Student: What is the target?

Tutor: Serine acetyltransferase from Bacteroidota, possibly just one domain of it. The site spans helices, strands and loops, mixing hydrophobic and charged side chains.

Student: The target sequence is MLTQLRFFAGDVKRMAGKKKLRVAFIWLNRSFCGIFSYRLDRSLFLFFGKTYRIIRIPLIPLFNIWQAYSNIDIHYEAEIGPGINILHCSMGVVVSGKSLIGKNLTLTGGNVIGAKTEVKPRQIVLGDNCSMGANAVVLGPITIGSNVKIGAMALVVKNCGDNVTLIGVPAKEV

The starting binder is a nanobody, numbered sequentially along its chain: QVQLVETGGGLVQPGGSLRLSCTASGFTDDYISMTWYRQAPGKQRELVAVISIEDGSTNYTDSVRGRFTISRDNTKNMVYLQMNSLKPEDTAVYYCNVAYSDSWGQGTQVTVSS

Folding the sequences together gives this model.
Amino acid sequence: MLTQLRFFAGDVKRMAGKKKLRVAFIWLNRSFCGIFSYRLDRSLFLFFGKTYRIIRIPLIPLFNIWQAYSNIDIHYEAEIGPGINILHCSMGVVVSGKSLIGKNLTLTGGNVIGAKTEVKPRQIVLGDNCSMGANAVVLGPITIGSNVKIGAMALVVKNCGDNVTLIGVPAKEV
Amino acid sequence: QVQLVETGGGLVQPGGSLRLSCTASGFTDDYISMTWYRQAPGKQRELVAVISIEDGSTNYTDSVRGRFTISRDNTKNMVYLQMNSLKPEDTAVYYCNVAYSDSWGQGTQVTVSS
Repeated sequence: MLTQLRFFAGDVKRMAGKKKLRVAFIWLNRSFCGIFSYRLDRSLFLFFGKTYRIIRIPLIPLFNIWQAYSNIDIHYEAEIGPGINILHCSMGVVVSGKSLIGKNLTLTGGNVIGAKTEVKPRQIVLGDNCSMGANAVVLGPITIGSNVKIGAMALVVKNCGDNVTLIGVPAKEV
Repeated sequence: QVQLVETGGGLVQPGGSLRLSCTASGFTDDYISMTWYRQAPGKQRELVAVISIEDGSTNYTDSVRGRFTISRDNTKNMVYLQMNSLKPEDTAVYYCNVAYSDSWGQGTQVTVSS
């Protein structure tokens, strides 16, 4: 539980940047609300364990409202490190609960991190400091390294190592 | 604070096998994936394998799929990496990590050389 609070502090810090006054108004930010919804949802899951699926039922309308407001749909089973930043949440974001994602993920907007076929937990893997351009899509099962830049409109369906830039459909290293 | 200790590295000939071990302590979350990374000389650290604590599901980078096996001892907070059919390109310092941890251990050197 406390881990997700610490991660959310990192998320807020990335969203606010250097402008301290923005922290005071961050609650008006739609991305803040969507990310908060995920961090709360996952904190409750980690606290209650498998019974959370039942306990969550009366909370569903609240999470639906936050998802509709933010246009951010991150499943609570997803493991995401601190510092996620979603630049244009109005374009929509979907992140599968089968994901394991490192720190400082940047999503421009219109992004999907999901699967071509049924996958098991943690079979969609992104390392640290990755970024996805507008309308880029990652489909697992897949393992993507750290410091990977995924260009706009890219469709990533093949594994890659660290420090690469991927572009195109299907995405390839440049 | 998460503390990580990697052991089991060494020198081995191509085609040989090694088993790496990792002890992770100081975390309290019930649903934490455990991972192995490696860093070859002159290269950046790359993800090798991941195992979910929740159901034991695994995933691997393409270069090791079918040759390496990640496993976990649920009672000891230990994770293992069984490395078979080792190739010279597997030479690296191997690190374990707990998902979303900022902490790294010393690592264990694996050298595959004839």

How are mutations judged?

Tutor: Structures and binding outcomes are all computed, not measured. Each candidate is compared with the template, the best design so far.

Student: After S57Y/N59L, does the binder attach better?

Tutor: No, it is predicted to attach less well. In CDR2, S57 grazes target K120 and P121, while N59 rests on target Q123 and V125 and hydrogen-bonds to T143. Leucine cannot make that bond, but the candidate has no reliable pose, so the cause is uncertain.

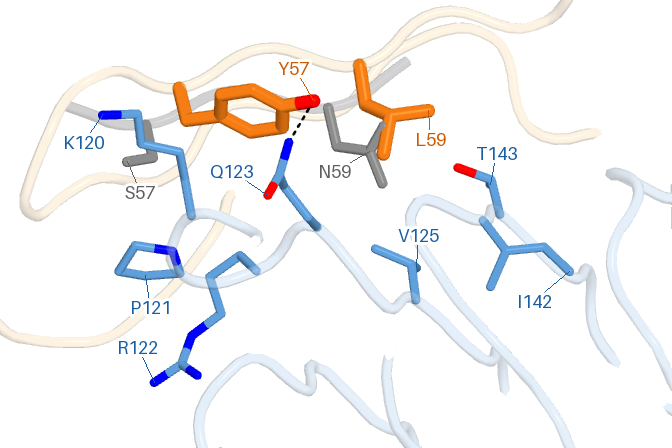
S57Y/N59L near target K120, P121, Q123 and T143, with old side chains gray, new ones orange and target residues blue. The close-ups each come from a single predicted structure, whose polar contacts are dashed; the description keeps to bonds found in a majority of the models.

Student: Does I32L/S57E give a stronger or weaker binder?

Tutor: Neither; predicted binding is comparable. Residue 32, in CDR1, only brushes target E79 either way, and E57 just reaches target P121. The pose shifts and adds contacts elsewhere, including a hydrogen bond from binder Y100 to E79, without net benefit.

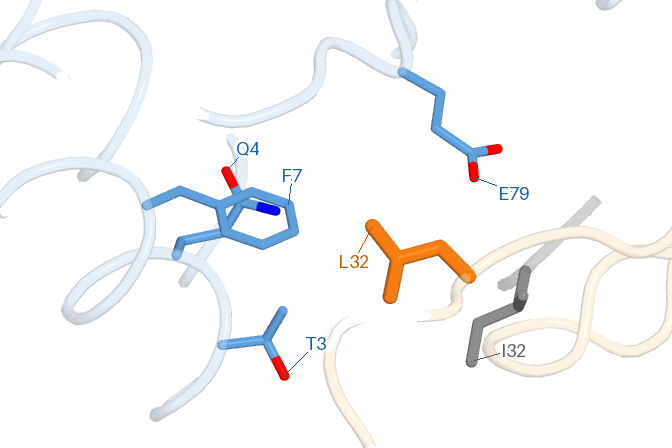
I32L near target F7 and E79.

Student: Does S57N/N59I improve binding?

Tutor: No, predicted binding declines, and no dependable pose emerges. Both pairs that make binder position 59 hydrophobic fare worse, suggesting its polar amide matters, though position 57 changes too.

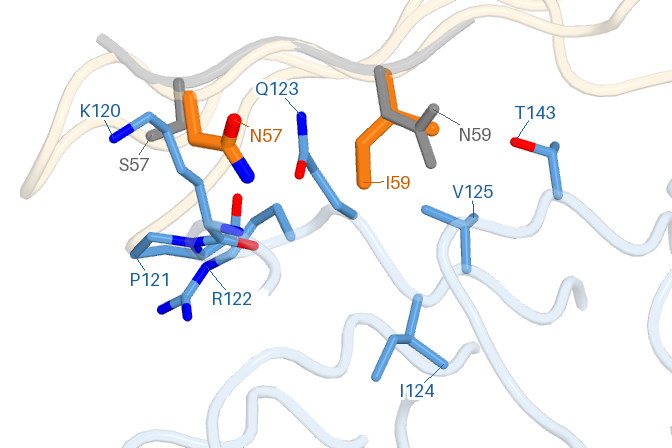
S57N/N59I laid onto the template's pose, near target P121, Q123, V125 and T143.

Student: Would D55F make the binder better?

Tutor: Probably, yes, by the prediction. In CDR2, D55 lies against only target P121, whereas F55 reaches F45, E77, P121 and R122. The ring plausibly fills a hollow lined by hydrophobic groups and the stems of charged side chains. The pose also shifts, bringing binder E54 near both target R122 and E79. This becomes the template.

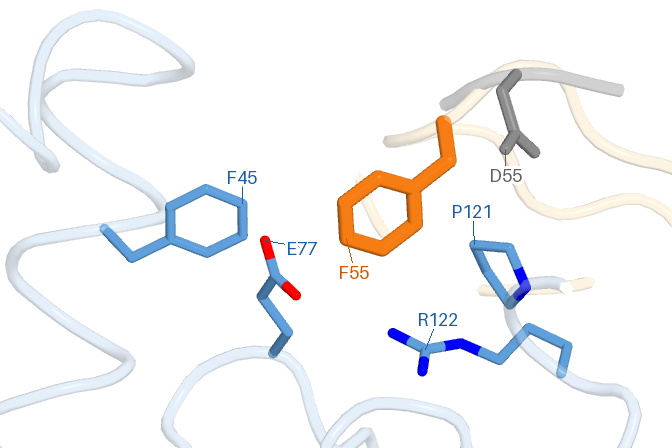
D55F among target F45, E77, P121 and R122.

Student: Is I32T/E54G preferred over the template?

Tutor: Yes, it is predicted to bind better. Binder E54 forms salt bridges with target R42 and R122 but sits close to the like-charged E79; glycine makes no lasting contact. T32 skims target R42, L46 and E79, and binder Y31 regains its starting contacts with target R42, F45 and G49. Relieving repulsion may outweigh the lost bridges, but neither mutation can be credited alone. Both enter the template.

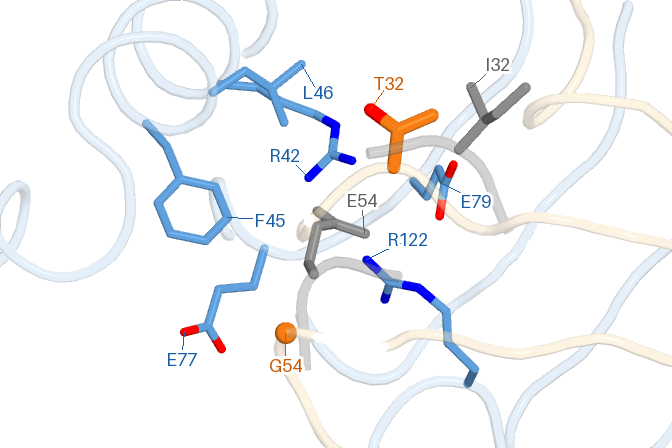
I32T/E54G near target R42, L46, E79 and R122.

Student: Should D29Y go into affinity maturation?

Tutor: No, it seems to undermine predicted binding badly. D29, in CDR1, rests against target L46. Tyrosine might seem a natural partner for leucine, but the model finds no convincing pose, leaving the loss unexplained.

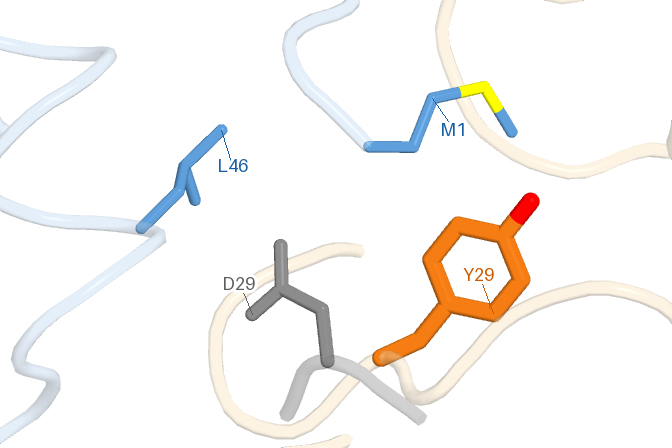
D29Y laid onto the template's pose, near target M1 and L46.

Student: With F55Y/T58Q, does the binder attach better?

Tutor: No, less well in the model. Y55 hydrogen-bonds to target E77 and keeps P121, but loses the packing on F45 and R122. Binder residue 58 retains its backbone bond to target Q123. The hydroxyl may pull the ring out of place, though T58Q could contribute.

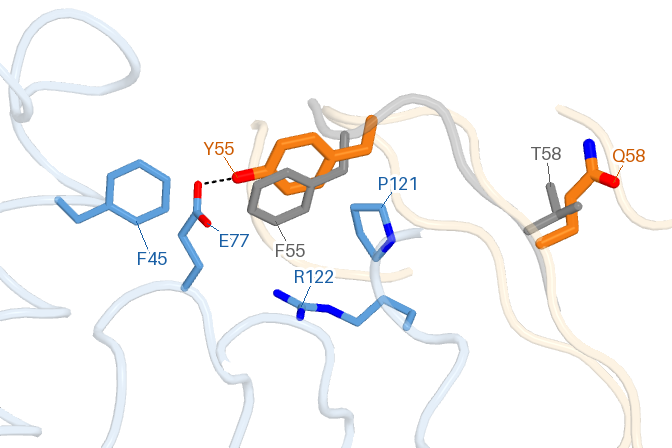
F55Y/T58Q, with target F45, E77, P121 and R122.

Student: Is F55D/Y100F stronger or weaker?

Tutor: Much weaker, as predicted. D55 retreats to target P121 alone. In CDR3, F100 keeps the tyrosine's packing on target G81, L100, I101 and G102, but lacks its hydrogen bond to the I101 backbone. Given the earlier gain from D55F, losing that ring is the likelier cause.

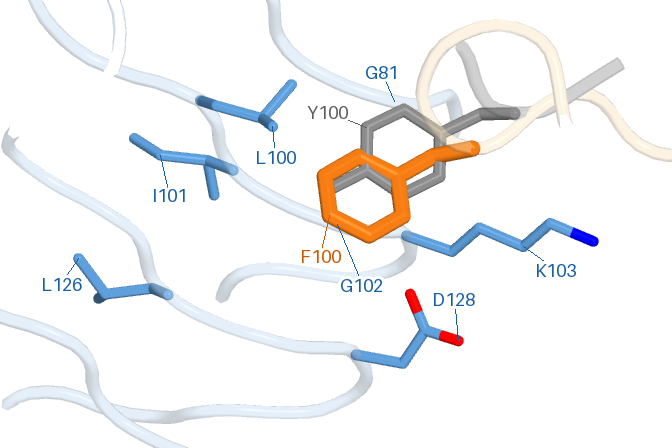
Y100F beside target G81, L100, I101 and G102.

Student: Does T32I/S33P improve binding?

Tutor: No, predicted binding falls sharply, with no trustworthy pose. In CDR1, S33 hydrogen-bonds to target E79 and R122, and its backbone also bonds to E79. Proline has neither a hydroxyl nor a backbone NH. Since earlier templates tolerate I32, proline is the main suspect.

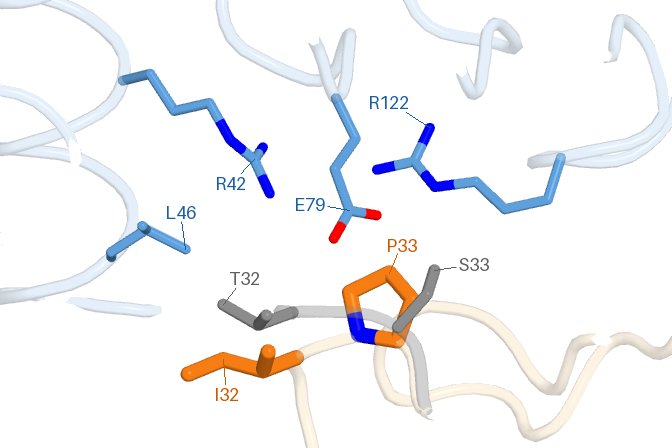
T32I/S33P laid onto the template's pose, near target R42, L46, E79 and R122.

Student: Would S57V make the binder better?

Tutor: Probably not; predicted binding looks unchanged. Serine hydrogen-bonds to the backbone of target P121, while valine instead lies against K120, P121 and R122. Extra packing apparently offsets the lost bond, and the template keeps serine.

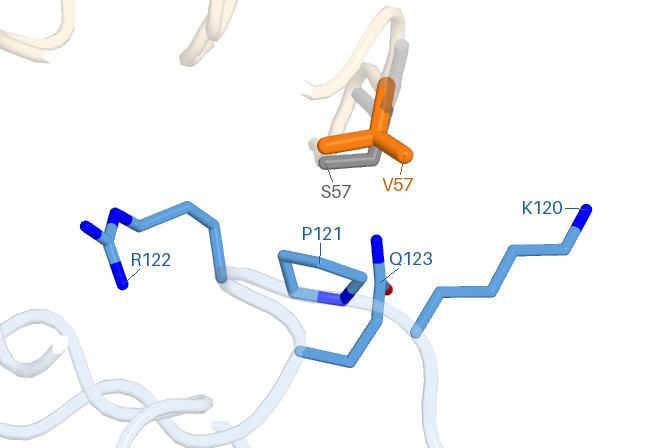
S57V beside target K120, P121 and R122.

Student: Is Y31W preferred over the template?

Tutor: No, the template is predicted to bind far better. In CDR1, W31 keeps the tyrosine's backbone bond to target R42 and its packing on F45 and G49, even adding K50. These contacts do not explain the drop.

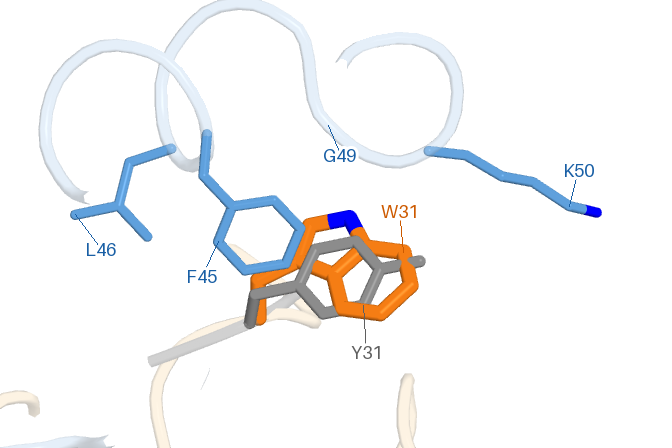
Y31W near target F45, L46, G49 and K50.

Student: Should F55K go into affinity maturation?

Tutor: No, it seems very damaging to predicted binding, and no pose is secure. Lysine might pair with target E77, but it gives up the ring's broad packing and would bring positive charge near target R122.

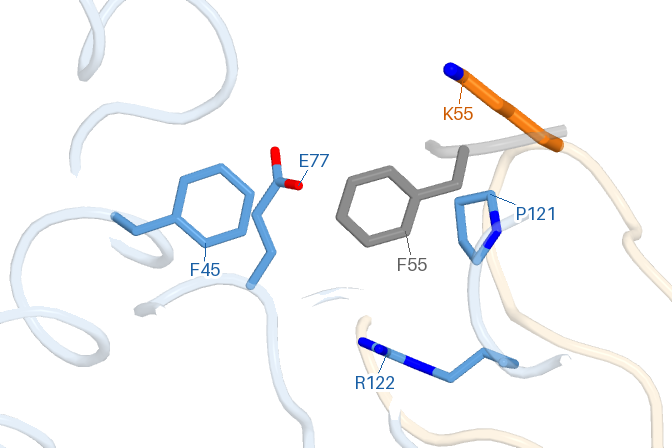
F55K near target F45, E77, P121 and R122.

Student: After T32D, does the binder attach better?

Tutor: No, far less well in the prediction, with no settled pose. Binder T32 makes only glancing contacts, but one is with target E79, which may repel aspartate. That would fit the tolerance of uncharged isoleucine, leucine and threonine here.

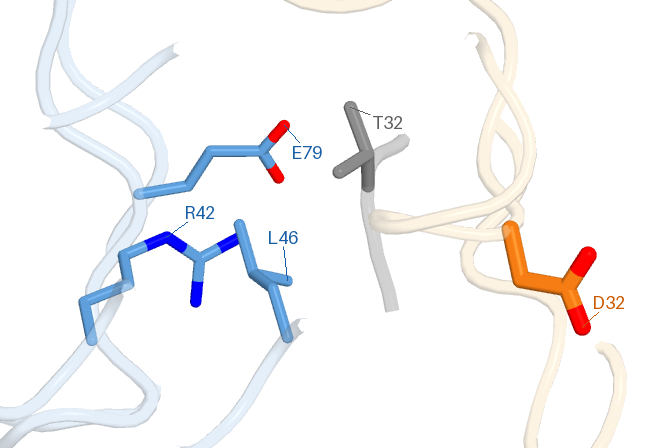
T32D laid onto the template's pose, near target R42, L46 and E79.

Student: Is T32D/S57T stronger or weaker?

Tutor: It is predicted to be far weaker, again without a reliable pose. Threonine retains a hydroxyl that could bond to target P121, but offers no rescue. T32D alone is enough for a large loss, so this says little about S57T.

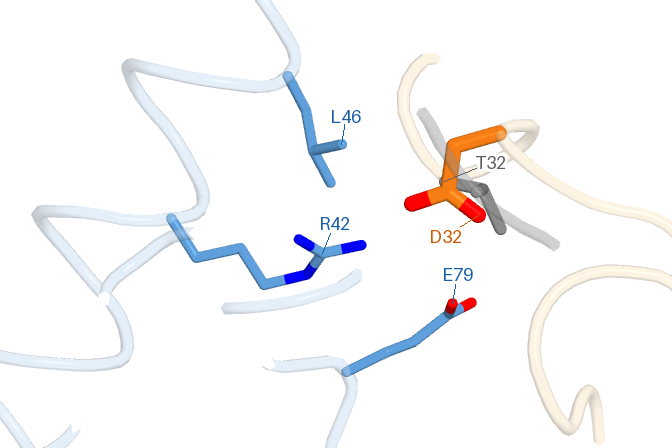
T32D laid onto the template's pose, with target R42, L46 and E79.

Student: Does Y100F on its own improve binding?

Tutor: Yes, predicted binding improves. The ring loses its bond to the target I101 backbone, yet keeps its packing and extends it to target F7, E79 and I80. Without the hydroxyl, it seems to settle more fully into this partly hydrophobic patch. This also points to F55D as the problem in the earlier pair. Y100F joins the template.

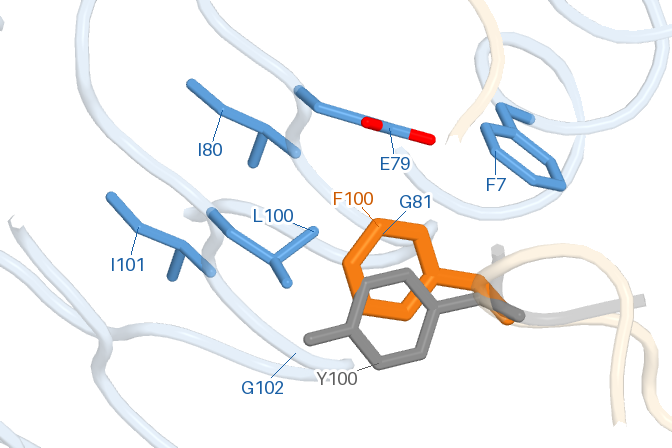
Y100F among target F7, E79, I80, G81, L100, I101 and G102.

Student: Would S52D make the binder better?

Tutor: Probably not; the prediction looks worse. In CDR2, S52 hardly reaches target R122, while D52 forms a salt bridge with it and packs against P121. However, binder F55 loses target F45, E77 and R122. The new bridge seems to cost more valuable ring packing.

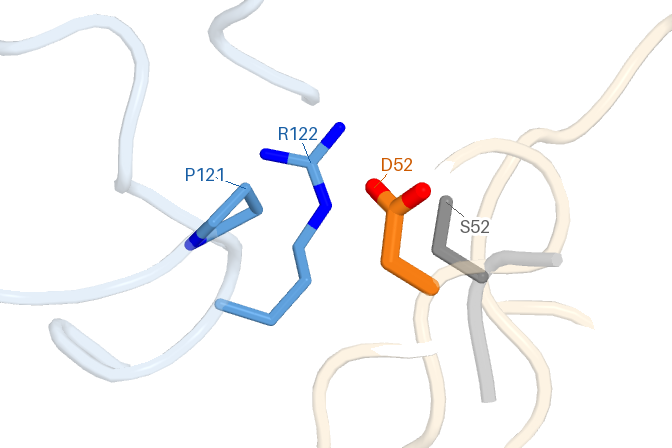
S52D beside target P121 and R122.

Student: Which design is best overall?

Tutor: The one carrying I32T/E54G/D55F/Y100F. It is predicted to bind far better than the start, with moderate confidence in its interface: QVQLVETGGGLVQPGGSLRLSCTASGFTDDYTSMTWYRQAPGKQRELVAVISIGFGSTNYTDSVRGRFTISRDNTKNMVYLQMNSLKPEDTAVYYCNVAFSDSWGQGTQVTVSS

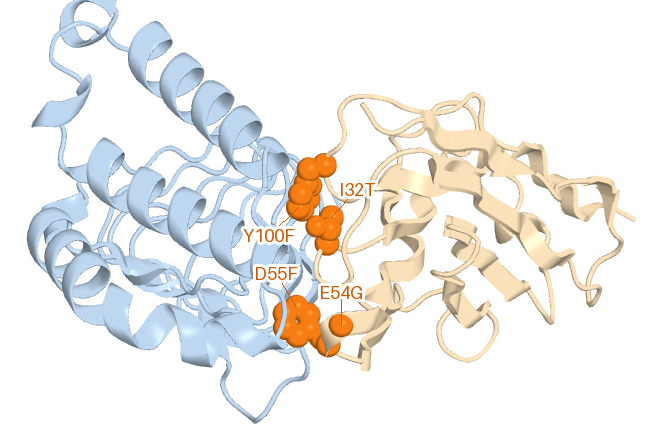
The final complex, target pale blue and binder pale orange, with side chains that differ from the start as orange spheres.

Student: What does this target want from a binder?

Tutor: The predictions favor two phenylalanines: binder F55 against target F45, E77, P121 and R122, and binder F100 on the patch around target F7, G81 and L100. They also favor keeping binder Y31 on the target's F45 helix, S33 bonding to target E79 and R122, and probably the polar N59 beside target Q123. Binder D102 pairs with target K103, though its importance is untested.

Binder position 32 does best uncharged, with T32 and G54 favored as a pair, while 57 accepts serine or valine. The predictions argue against charge at 55, aspartate at 32 or 52, larger side chains at 29 and 31, and probably proline at 33. Here, an added hydrogen bond or salt bridge seems a poor trade when it unseats a well-packed ring.